Researcher: The target is mitochondrial succinyl-CoA:3-ketoacid coenzyme A transferase from leotiomyceta, possibly one domain of it: MADKTKIRYTYRGYEAWQASEPQLKKLIQDDTGVEFWIETRSIPPMGIPPPVTKDCVEKLKELDGVEVNEIEEDD

The starting nanobody, numbered sequentially, is: QVQLVESGGGLVQTGDSLRLSCAASGRTSSISSIGWFRQAPGKERELVAAINFILDRTYYADFAKGRFTISRDNAKNMLYLRMSSLKPEDTAVYYCAAELGYIYPSGEPRDFYWGQGTQVTVSS

Modeller: Every effect reported here rests on a computed assessment of a predicted interface, so neither structures nor outcomes are measured.

Researcher: What does Y102D in the binder's CDR3 do?

Modeller: Predicted affinity is about the same, so it isn't kept. Either residue hydrogen-bonds to target R41 backbone to backbone, which may explain why the side chain matters little. Binder F112 loses contact with target W17.

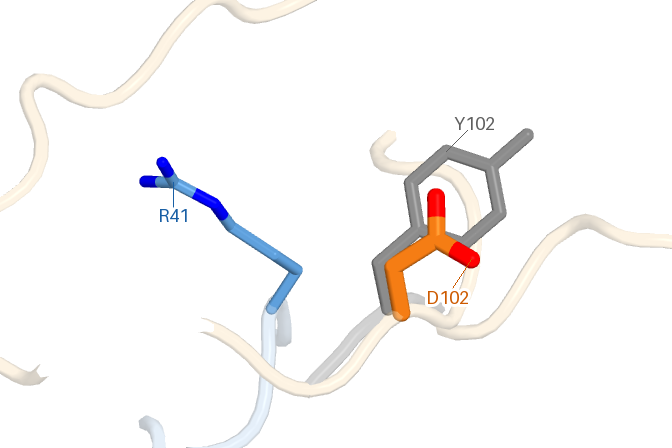
Y102D beside target R41, with the old side chain gray, the new orange and the target blue. Each close-up shows one of several predicted models, with close polar atoms joined by dashes; a bond that most other predictions lack is treated as absent in the text.

Researcher: And Y59Q in CDR2, with E99W and S106F in CDR3?

Modeller: That candidate comes out far behind in the prediction. The original residues touch target R12, G13, W37, E39 and R41 through P44. The variant has no reliable placement, so contacts can't identify the cause.

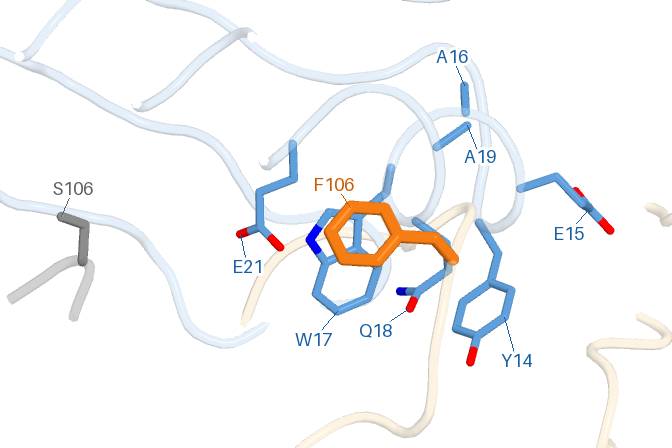
S106F overlaid on the earlier pose, with target Y14, W17 and E21.

Researcher: What about E99N, S106T and R110D, all in CDR3?

Modeller: The predicted effect is positive, making this the running best. Binder R110 formed a salt bridge with target E39 but sat near the target's positive R41; D110 bridges to R41 instead. Binder T106 adds contact with target K25, while N99 loses target I43. Relieved repulsion may help, though no edit is isolated.

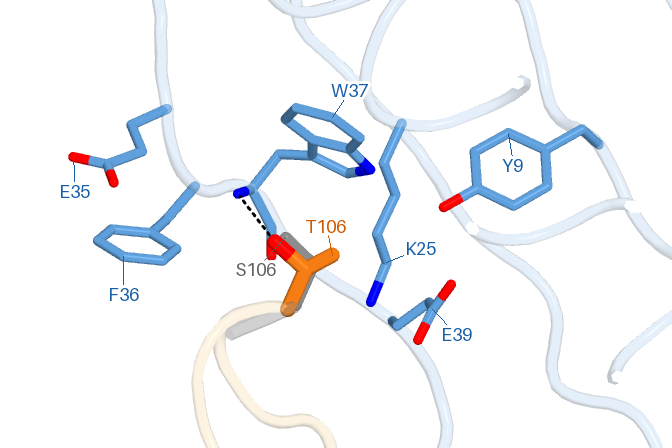
S106T among target K25, W37 and E39.

Researcher: Suppose we add R57K in CDR2, with Y104R and T106I in CDR3.

Modeller: It comes out level in the prediction and is set aside. Binder R104 gains a salt bridge to target E39 and I106 reaches target F36, but the bridges from binder 57 to target E67 and binder D110 to target R41 disappear. Gains and losses may cancel.

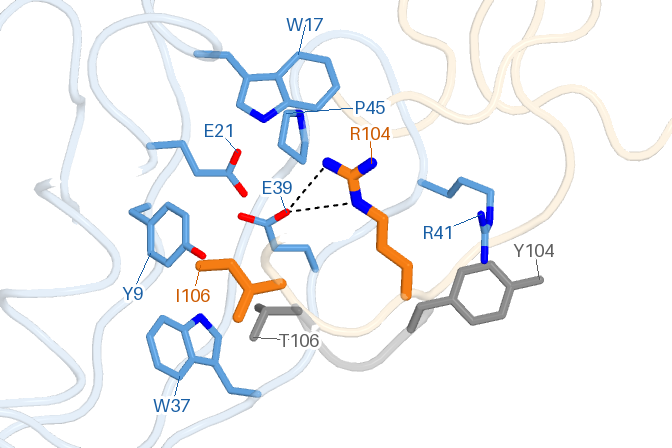
T106I and Y104R with target W37, E39 and R41.

Researcher: How do N99L, Y102D and P105Y in CDR3 fare?

Modeller: Predicted affinity is higher, and all three carry forward. Binder L99 adds target I43, and Y105 rests against target F36 and W37, which proline only grazed. This hydrophobic packing plausibly outweighs losing binder F37's contact with I43 and D110's bridge to target R41.

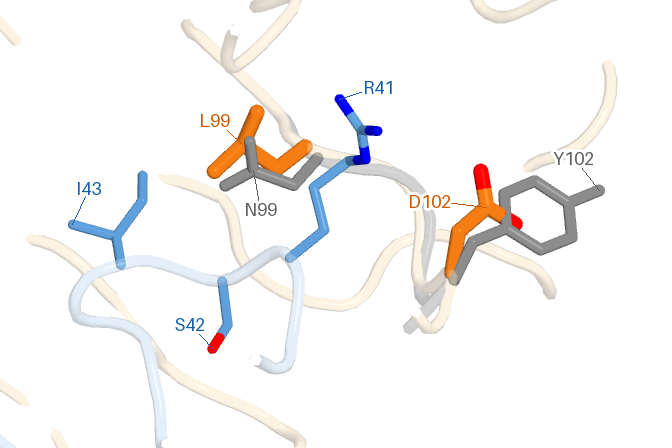
N99L and Y102D beside target R41, S42 and I43.

Researcher: And Y104K alone?

Modeller: It comes out ahead in the prediction and becomes the running best. Lysine keeps the backbone pairing with target E39 and contact with target R41, while a salt bridge replaces tyrosine's hydrogen bond to E39. Charge matching probably helps; the accompanying edits may have masked a similar benefit from arginine earlier.

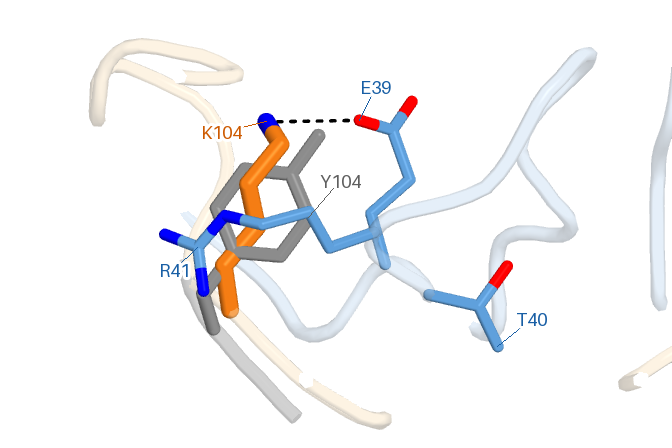
Y104K with target E39, T40 and R41.

Researcher: What happens with L100N, K104R and E108Y in CDR3?

Modeller: The predicted effect is strongly negative. Binder K104 and E108 bridged to target E39 and R41 respectively, while L100 only brushed R41. Removing E108's charge may hurt, but no dependable pose emerges to support that.

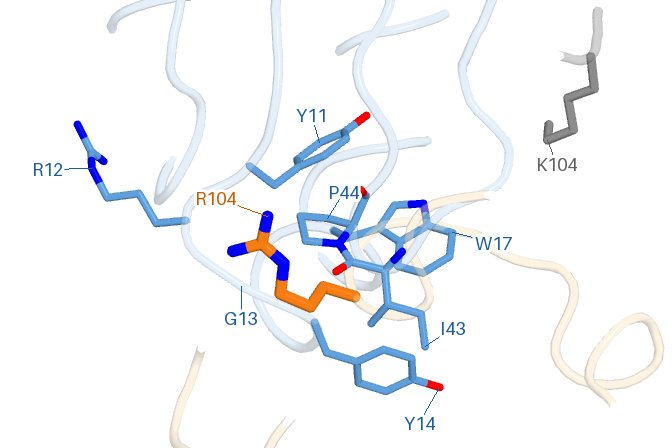
K104R overlaid on the earlier pose, with target Y14, W17 and I43.

Researcher: How about S32W and S33Q in CDR1, plus K104H?

Modeller: Predicted affinity is much lower, and the binding geometry is uncertain. The serines hydrogen-bonded to the target backbone at R41 and I43. Larger residues may not fit there, and histidine would probably weaken the pairing with target E39.

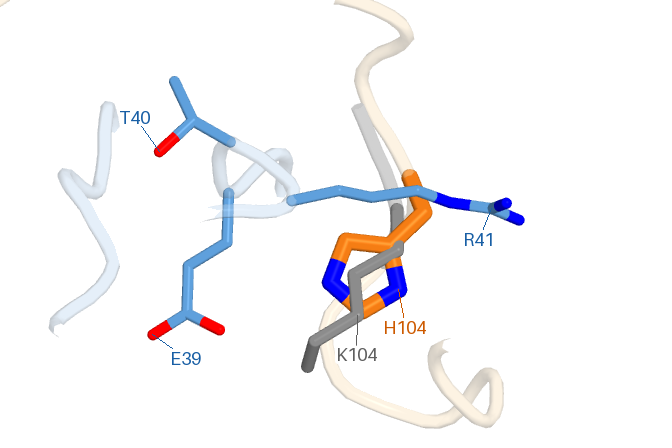
K104H beside target E39, T40 and R41.

Researcher: Take A50F in CDR2, with Y105L and P109E in CDR3.

Modeller: This candidate falls far behind in the prediction. Binder F50 still touches target I43, but L105 loses target I38 and E109 lacks proline's backbone hydrogen bond to target R41. Binder S33, F37 and L99 also lose contacts, suggesting a wider disturbance.

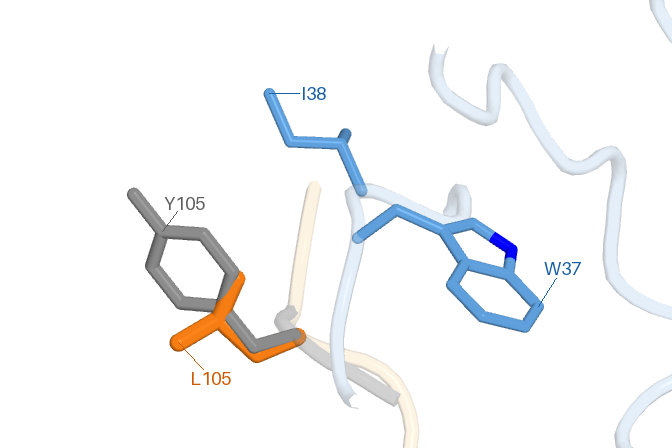
Y105L with target W37 and I38.

Researcher: And A50R, Y59I and D102L?

Modeller: The predicted effect is large and negative, with no trustworthy pose. Binder A50 lay against target I43, and Y59 against target R12, G13 and P44. Crowding or lost aromatic packing seems likelier than trouble at binder 102, which bonded through its backbone.

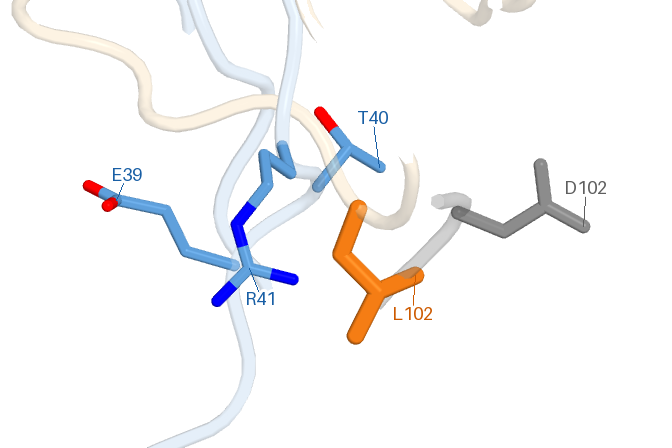
D102L overlaid on the earlier pose, with target E39, T40 and R41.

Researcher: What of S33Q and A50L, with I103Y in CDR3?

Modeller: Predicted affinity is far lower. Binder S33 and A50 both touched target I43, and I103 touched target I38. Enlarging all three may overfill the interface, though the variant can't be placed with confidence.

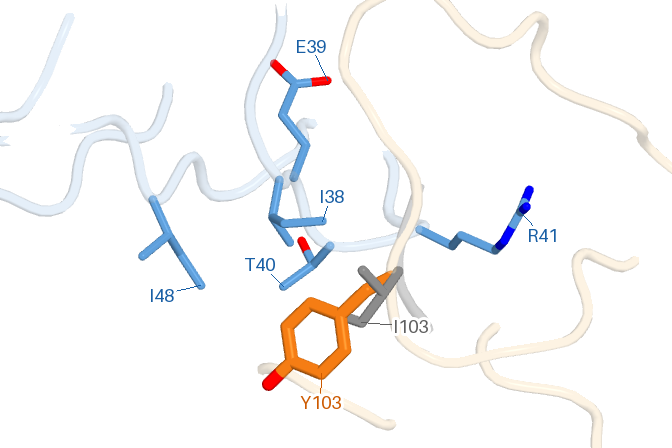
I103Y among target I38, E39 and I48.

Researcher: How do I103S, K104Y and D110R compare?

Modeller: They come out behind the running best in the prediction. Binder S103 only skims target I38, and Y104 gives up the salt bridge to target E39. Binder R110 bridges to target E21 and E39 but approaches the target's positive K25, so the new bridges apparently don't compensate.

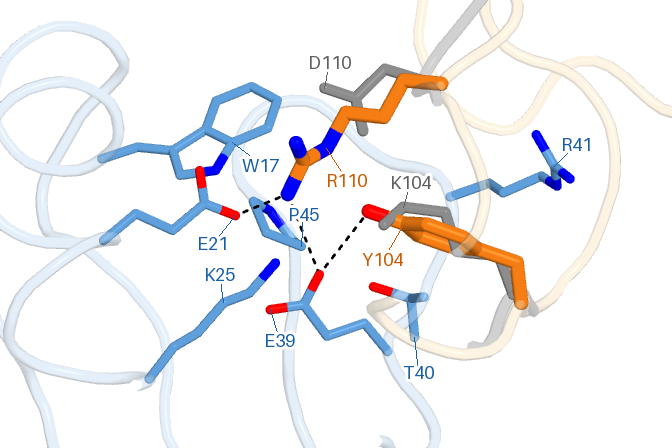
K104Y and D110R with target E21, K25, E39 and R41.

Researcher: What does S33F do by itself?

Modeller: Predicted affinity is much lower. Phenylalanine still touches target S42 and I43 but loses serine's hydrogen bond to the I43 backbone. Binder A50 and N52 stop packing against I43, and F37 against target Y14, as though the ring pushes its neighbours away.

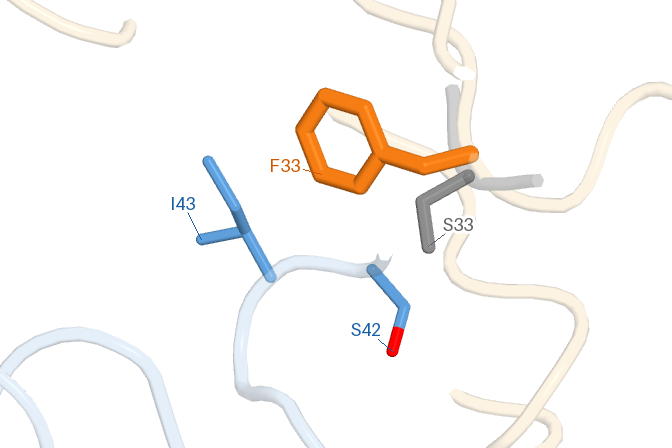
S33F beside target S42 and I43.

Researcher: And Y59T, L99W and L100G?

Modeller: The candidate comes out far behind in the prediction, without a settled pose. Binder Y59 covered target R12, G13 and P44, and L99 fitted against target R41 through I43. Threonine may be too small, tryptophan too large or glycine too flexible; these can't be separated.

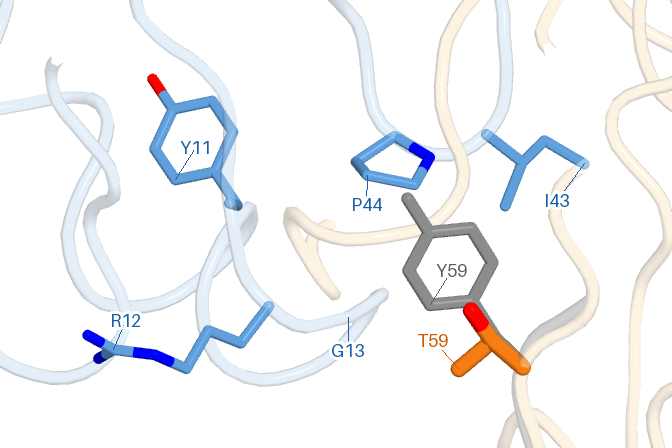
Y59T overlaid on the earlier pose, with target R12, G13 and P44.

Researcher: Consider Y59N, D102M and Y105N.

Modeller: The predicted effect is negative. Binder N59 trades tyrosine's packing for a hydrogen bond to target I43's backbone, and N105 touches target F36 instead of W37 and I38. Binder M102 keeps its backbone bond, but K104 loses its salt bridge. Removing both rings is a plausible cause.

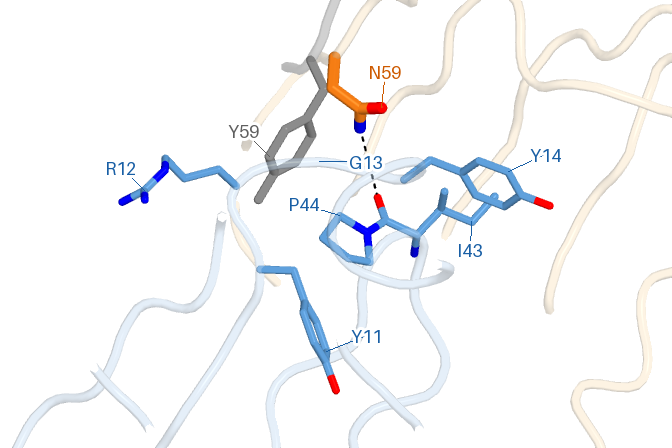
Y59N among target R12, G13, I43 and P44.

Researcher: What about I103R?

Modeller: Predicted affinity is essentially unchanged, so isoleucine stays. Arginine also lies against target I38, perhaps using the nonpolar stretch of its side chain.

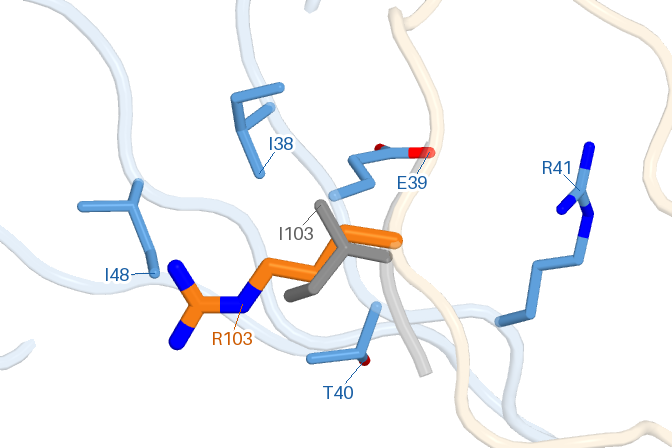
I103R with target I38, E39 and I48.

Researcher: And I103V?

Modeller: The predicted effect is neutral, and the edit isn't kept. Valine retains target I38 and adds target E39, suggesting that various side chains serve if they reach I38.

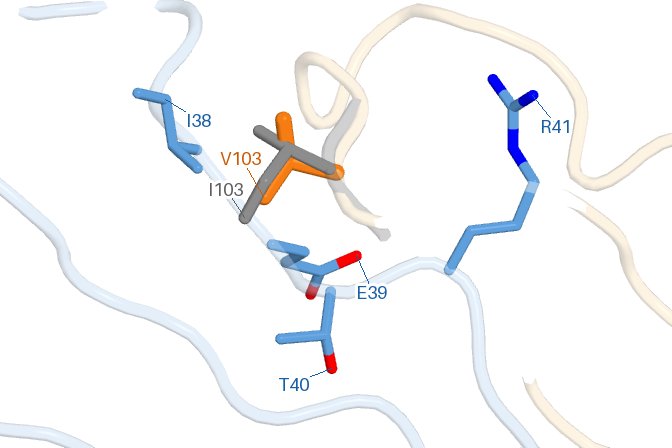
I103V beside target I38 and E39.

Researcher: How does S32E fare?

Modeller: It comes out behind in the prediction. Serine's hydrogen bond to target R41's backbone disappears, and glutamate hardly meets R41 despite its opposite charge. Binder P109 and D110 also lose their backbone bonds to R41, so fit seems to matter more than charge here.

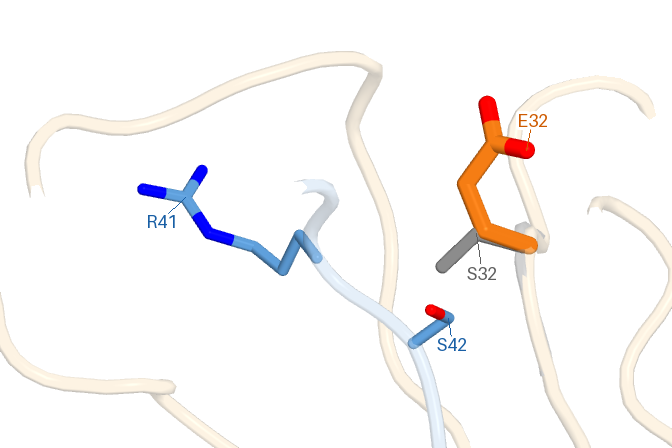
S32E with target R41 and S42.

Researcher: Which design is best overall?

Modeller: The one carrying E99L, Y102D, Y104K, P105Y, S106T and R110D relative to the start. It comes out far ahead of the starting design in the prediction, with a confidently modelled interface: QVQLVESGGGLVQTGDSLRLSCAASGRTSSISSIGWFRQAPGKERELVAAINFILDRTYYADFAKGRFTISRDNAKNMLYLRMSSLKPEDTAVYYCAALLGDIKYTGEPDDFYWGQGTQVTVSS

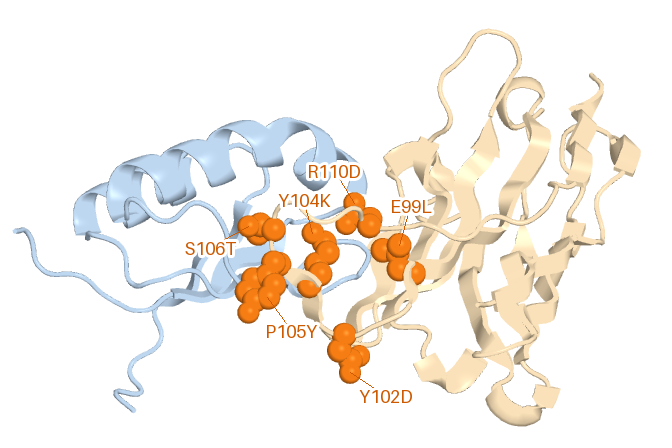
The final complex, with the target pale blue, the binder pale orange and the changed side chains as orange spheres.

Researcher: What does this target want from a binder?

Modeller: The predictions favor a CDR3 running along target W37 through R41, with backbone pairing at binder 102, 104 and 106. Lysine at 104, facing target E39, has the clearest individual support. Combined edits support binder leucine at 99 against target I43, tyrosine at 105 and threonine at 106 against target W37, and acidic residues at 108 and 110 near target R41. Binder 102 and 103 tolerate some variety.

Around target R41 through P44, they favor small hydrogen-bonding serines at binder 32 and 33 and, less certainly, alanine at 50 and tyrosine at 59. They disfavor bulk at 33 and glutamate at 32. Candidates that enlarge 50, put tryptophan at 99 or replace Y59 also have lower predicted affinity, though always alongside other edits.